Biochemist: The target is a bacterial cupin: MALSFADCAADPRESGMNEHDFEKQLKADGFQEIEHQKLDPRPGSKGRHRHHFEIRGLVISGTFVVRQSGEPVAYRSGQVFSVAEGELHDEWIEAEGAQVLVGRKFSEGRP

The starting minibinder is: VSRRERLLREAYRPDREVEKGPDAEAYAVLYDFYESLREVRKSKDPEIRRAYRKLSKDPRFRKLMKKLERIERKLGQ

Predicted structure:
Amino acid sequence: MALSFADCAADPRESGMNEHDFEKQLKADGFQEIEHQKLDPRPGSKGRHRHHFEIRGLVISGTFVVRQSGEPVAYRSGQVFSVAEGELHDEWIEAEGAQVLVGRKFSEGRP
Amino acid sequence: VSRRERLLREAYRPDREVEKGPDAEAYAVLYDFYESLREVRKSKDPEIRRAYRKLSKDPRFRKLMKKLERIERKLGQ
Repeated sequence: MALSFADCAADPRESGMNEHDFEKQLKADGFQEIEHQKLDPRPGSKGRHRHHFEIRGLVISGTFVVRQSGEPVAYRSGQVFSVAEGELHDEWIEAEGAQVLVGRKFSEGRP
Repeated sequence: VSRRERLLREAYRPDREVEKGPDAEAYAVLYDFYESLREVRKSKDPEIRRAYRKLSKDPRFRKLMKKLERIERKLGQ
């Protein structure tokens, strides 16, 4: 049987990513900045926005919610989210707060 | 992407709402600023490119850019 990469509701492949492997993945993929963030709860929208860099993040603990073009998606421990350079998005942090590991990639170099 | 094209993509539209959360406007200004700098760096006009190279090497400018990045990262936290 061929491996299934998207056959479960929780997406088990994204669940269970650890920090060490995530950092290796970021470096291999050319991400230039890696930052650990401890985020206090912010349950309301901070406003739709975008950045001059691509973001890839790993939720270490708590719940981090991202809204891109559709319904918001909640990310929990071990799950990975991605935001393309220039992609409009919004985000908020649930009541338990969140710890995330964020990578940033500048496709044309820093300004 | 030219400055004009960027402005047209980011211009307010009659029925489009830029999300009005507390930081949305600040993010939009920063995005425009950074994209403008990239456009200047890649300008077809060599005098403009030369001027930017001089600016980009100025230590005061470099310090301001690093501070601005730090501020951007703290928005919405």

Structural biologist: All structures and binding changes here are computed predictions, not measurements.

Biochemist: In the first trial, does the binder variant Tyr34Asn/Arg41Tyr outperform the starting design?

Structural biologist: No, it is predicted to underperform. Tyr34 originally rests against target His52 and Pro111, while Arg41 hydrogen-bonds to the target backbone at Glu108 and Arg110. The variant cannot be placed reliably, so neither substitution can be blamed individually.

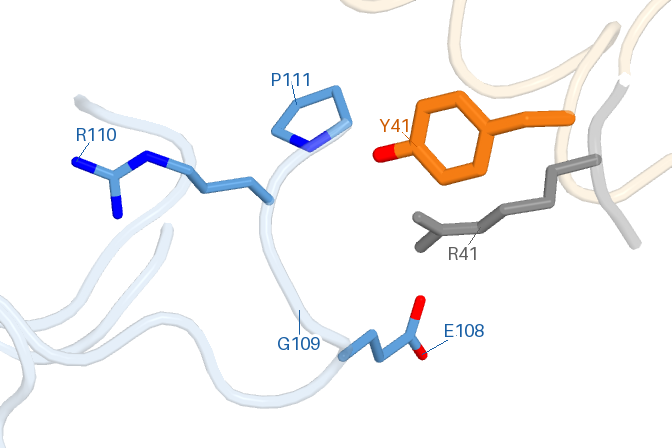
Arg41Tyr overlaid on the earlier pose, with the old side chain gray, the new one orange, and target Glu108 through Pro111 blue. In every panel, a dashed line is a polar contact in that particular model; the text counts only contacts that most of the models share.

Biochemist: Arg41Tyr/Gly76Asp: keep or toss?

Structural biologist: Keep; predicted binding improves, making this the current lead. Tyr41 trades arginine's hydrogen bonds for packing against target Gly109. Position 76 exchanges a backbone hydrogen bond to target Arg42 for a salt bridge with target Arg104. The binder also shifts, bringing its Tyr12 against target Trp92 and its Glu72 against target Phe53. The new charge pair may help, but its effect is not isolated.

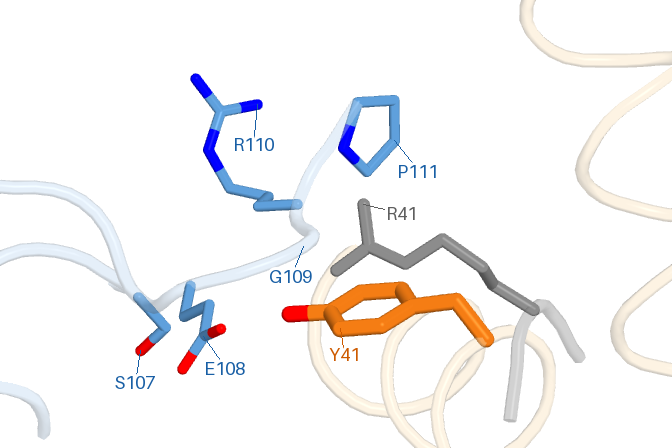
Arg41Tyr beside target Ser107 through Pro111.

Biochemist: Does Glu5Arg/Tyr52Asp hold onto the target as well as that lead?

Structural biologist: No, it is predicted to hold less well. Glu5 has no stable target partner, and Tyr52 only grazes target Pro111. The variant's placement is uncertain, and these sparse contacts do not explain the loss.

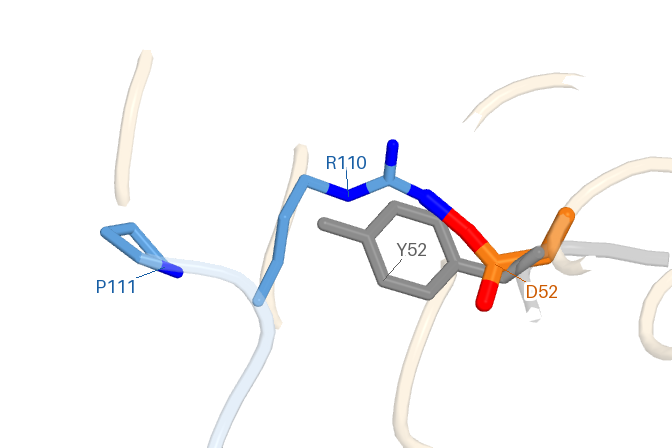
Tyr52Asp near target Arg110 and Pro111.

Biochemist: Does Asp23Tyr/Glu72Leu outperform the current lead?

Structural biologist: No, it underperforms in the prediction. Glu72 hydrogen-bonds to target His51 and lies against Phe53, while Asp23 brushes target Lys46. Neither replacement finds a lasting partner. The binder moves, and its Asp76 loses the bridge to target Arg104, so the cost may extend beyond the substituted sites.

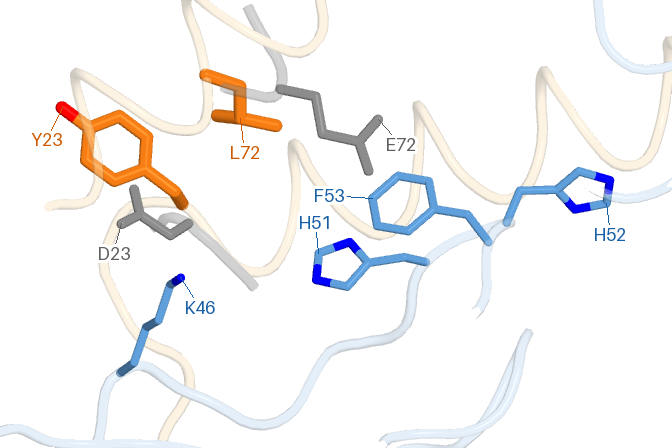
Asp23Tyr/Glu72Leu with target Lys46, His51, His52 and Phe53.

Biochemist: Keep or toss Tyr27Thr/Tyr31His?

Structural biologist: Toss; predicted binding worsens sharply. Tyr27 hydrogen-bonds to target Lys46 and packs against it, His49 and His51. Tyr31 covers target Arg50, His51, His52 and Gly86. Smaller side chains probably cannot fill this histidine-rich surface, though no dependable pose shows what they do.

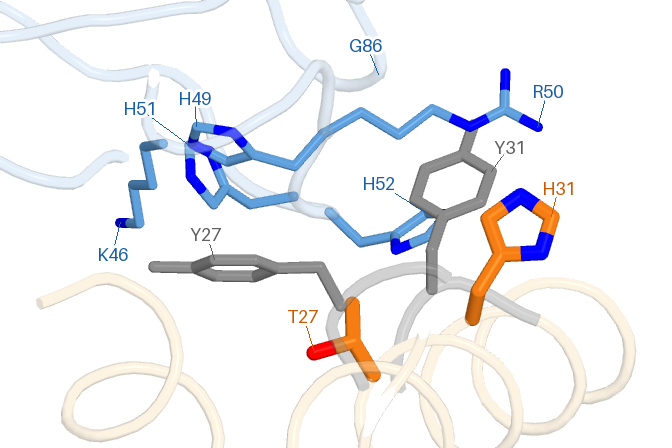
Tyr27Thr/Tyr31His with target Lys46, His49 through His52, and Gly86.

Biochemist: Does Tyr12Phe/Arg16Val still hold on as well?

Structural biologist: No, its computed hold is weaker. Tyr12 leans on target Trp92, and Arg16 skims target Gly44 and Ser45. The substitutions remove a hydroxyl and a charge, but without a reliable placement it is unclear which matters.

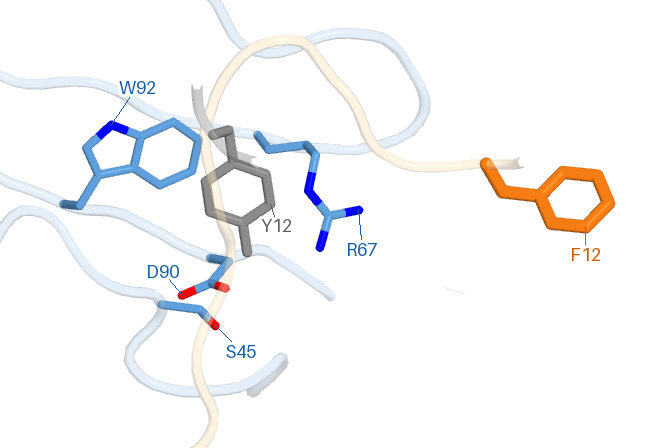
Tyr12Phe overlaid on the earlier pose, near target Ser45, Arg67, Asp90 and Trp92.

Biochemist: Does Glu19Asp/Tyr41Leu beat the current lead?

Structural biologist: No, it is expected to bind less well. Glu19 lightly touches target Gly47, whereas Asp19 sits near target Asp90, where like charges may repel. Leu41 contacts target Pro111 in place of tyrosine's contact with Gly109. Either change could contribute.

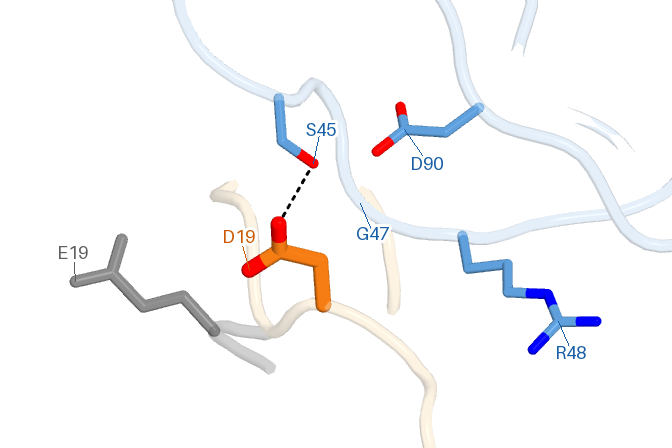
Glu19Asp near target Ser45, Gly47, Arg48 and Asp90.

Biochemist: Glu5Asp/Tyr34Leu: keep or toss?

Structural biologist: Toss; modelled binding is far worse, with no trustworthy pose. Tyr34 lies against target His52 while Glu5 lacks a steady contact, so I suspect leucine suits that polar ring poorly, though this trial does not separate the substitutions.

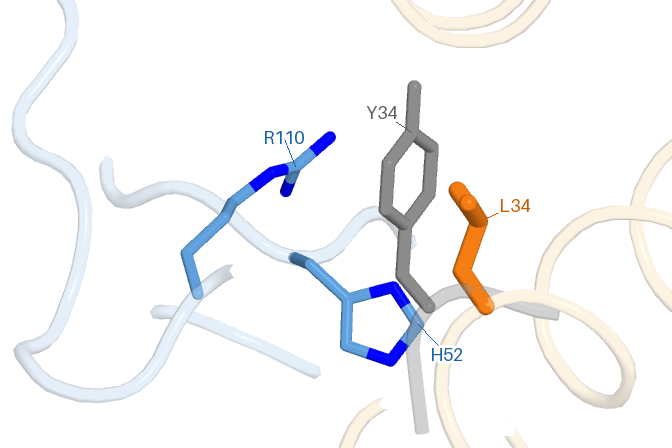
Tyr34Leu beside target His52 and Arg110.

Biochemist: Does Glu5Arg/Glu72Phe hold on as well as the current lead?

Structural biologist: No, its predicted hold is much weaker, and its placement is unresolved. Phenylalanine cannot reproduce Glu72's hydrogen bond to target His51. That may matter, but Glu5Arg also appears in an earlier losing pair and could act indirectly.

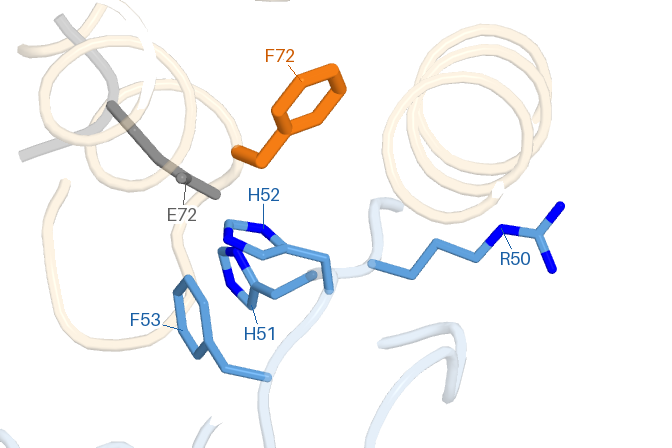
Glu72Phe overlaid on the earlier pose, beside target Arg50 through Phe53.

Biochemist: Does Tyr27His/Tyr52Leu outperform the current lead?

Structural biologist: No, it is predicted to underperform badly, and no convincing pose emerges. Tyr52 hardly reaches target Pro111, whereas Tyr27 engages target Lys46, His49 and His51. Both trials replacing Tyr27 suffer large losses, suggesting that its long ring and hydroxyl matter, although neither changes it alone.

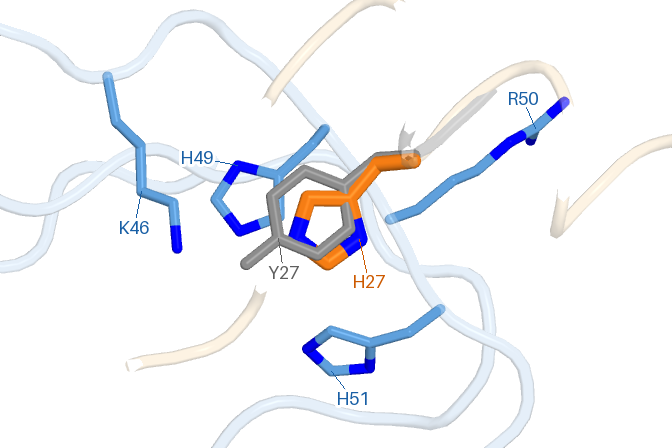
Tyr27His with target Lys46, His49, Arg50 and His51.

Biochemist: Keep or toss Leu37Ile/Arg73Gln?

Structural biologist: Toss; computed binding worsens. Ile37 meets target Pro111 more fully than leucine does. Gln73 still lies against target Arg104 but loses arginine's salt bridge to target Glu33. The binder shifts, and its Tyr12 leaves target Trp92. The bridge may be worth more than relief from the nearby positive charge.

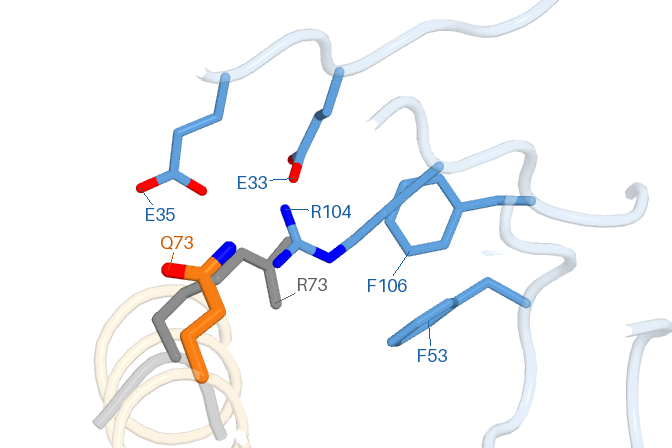
Arg73Gln among target Glu33, Glu35, Phe53, Arg104 and Phe106.

Biochemist: Does Arg16Met/Glu69Ile hold on as well as before?

Structural biologist: No, it is modelled to hold less well. Ile69 packs against target Phe106 and removes a like charge near target Glu33, but sacrifices a salt bridge with target Arg110. Met16 loses arginine's faint contacts, and the shifted binder gives up packing at target Trp92 and Gly47. Again, added packing seems not to repay the losses.

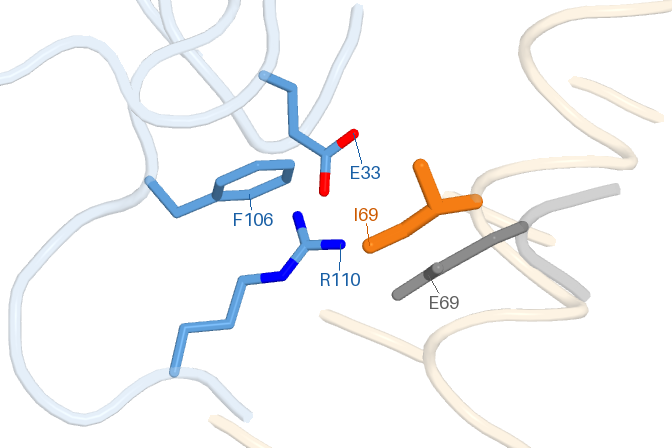
Glu69Ile with target Glu33, Phe106 and Arg110.

Biochemist: Does Tyr34Asn/Met65Tyr outperform the current lead?

Structural biologist: Yes, it is predicted to outperform, and both substitutions carry forward. Asn34 preserves contact with target His52. Tyr65 retains methionine's packing against target Pro111 and adds a hydrogen bond to target Arg110. Binder Lys42 and Tyr52 gain hydrogen bonds to the target backbone at Glu108 and Gly109, plausibly securing that tail. Tyr34Asn also belongs to the first losing pair, so its context appears to matter.

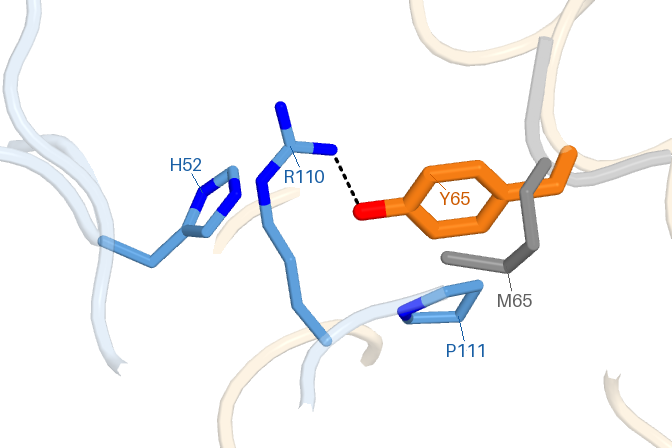
Met65Tyr near target His52, Arg110 and Pro111.

Biochemist: Ala24Asn/Gln77Tyr: keep or toss?

Structural biologist: Toss; predicted binding declines. Where alanine makes only glancing contact, Asn24 hydrogen-bonds to the backbone of target Lys46 and meets Gly47. Tyr77 swaps a hydrogen bond with target Glu35 for packing against target Leu39. The pose moves, and binder Glu72 trades its bond to target His51 for a bridge to Arg110. These mixed changes offer no clear explanation.

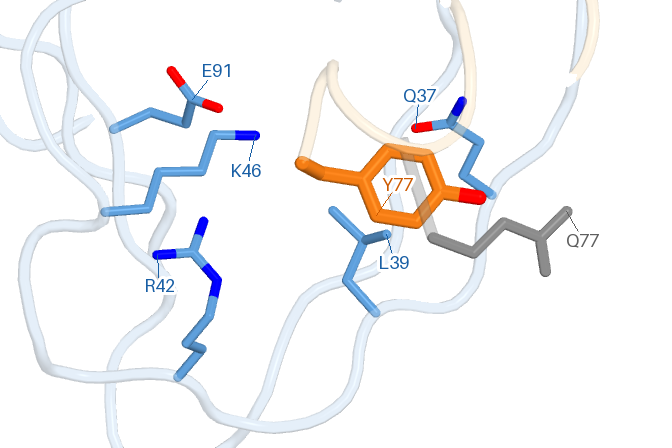
Gln77Tyr, with the old binder overlaid on the new pose, near target Gln37, Leu39 and Arg42.

Biochemist: Does Ser36Ala/Arg38Lys still hold on as well?

Structural biologist: Yes, and even better in the prediction, so it becomes the current lead. Lys38 keeps the salt bridge to target Glu85, packs against target Ser107 instead of hydrogen-bonding to it, and bonds to the backbone of target His52. Binder Asn34 and Tyr41 gain hydrogen bonds to target His52 and Glu108, respectively, although binder Lys42 and Glu72 lose theirs to Glu108 and His51. Neither residue at position 36 steadily touches the target, but alanine may favor the helix, so the credit could be shared.

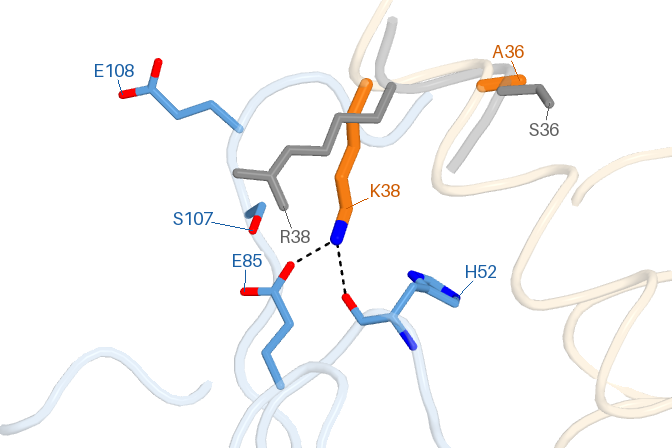
Ser36Ala/Arg38Lys with target His52, Glu85, Ser107 and Glu108.

Biochemist: Does Lys38Arg/Tyr65Asp outperform that lead?

Structural biologist: No, computed binding falls steeply. Arg38 keeps the bridge to target Glu85 but loses lysine's other contacts. Asp65 bridges to target Arg110 instead of covering Pro111, and as the pose shifts, binder Tyr52 loses its bond to target Gly109. Since earlier leads tolerate Arg38, losing the ring at position 65 seems the likelier cause.

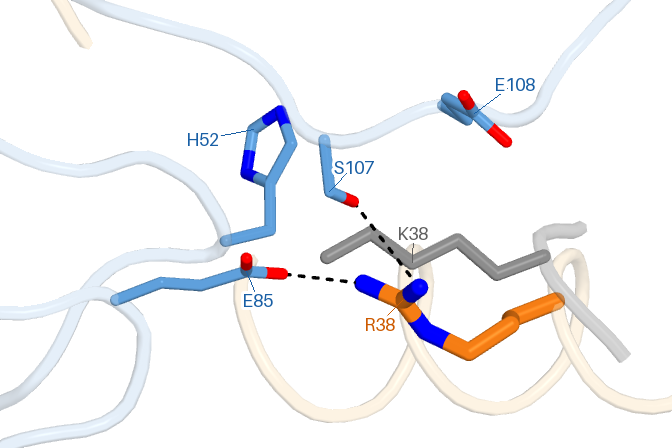
Lys38Arg with target His52, Glu85, Ser107 and Glu108.

Biochemist: Which design is best overall?

Structural biologist: The one carrying Tyr34Asn/Ser36Ala/Arg38Lys/Arg41Tyr/Met65Tyr/Gly76Asp, with a confidently modelled interface and far better predicted binding than the start: VSRRERLLREAYRPDREVEKGPDAEAYAVLYDFNEALKEVYKSKDPEIRRAYRKLSKDPRFRKLYKKLERIERKLDQ

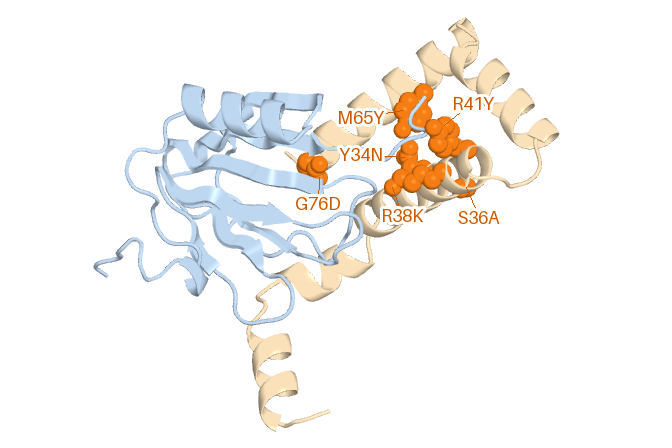
The final complex, with the target pale blue, the binder pale orange, and side chains that differ from the start as orange spheres.

Biochemist: What does this target want from a binder?

Structural biologist: The predictions favor tyrosines at binder positions 27 and 31 against the target's histidine-rich loop, with Asn34 and Glu72 as polar partners; both hydrogen-bond to target His52 in the final model. Along the target's tail, they favor tyrosines at 41, 52 and 65, packing against Glu108, Gly109 and Pro111.

They also favor complementary charges, pairing binder Lys38, Glu69 and Arg73 with target Glu85, Arg110 and Glu33, respectively. Binder Asp76 is less certain, since it ends up near target Glu91 without its earlier salt bridge.

Because the substitutions come in pairs, each preference is an inference. Still, the predictions argue against shrinking binder Tyr27 or Tyr31, placing leucine at 34 or hydrophobic residues at 72, neutralizing 69 or 73, and exchanging the ring at 65 for a small acid.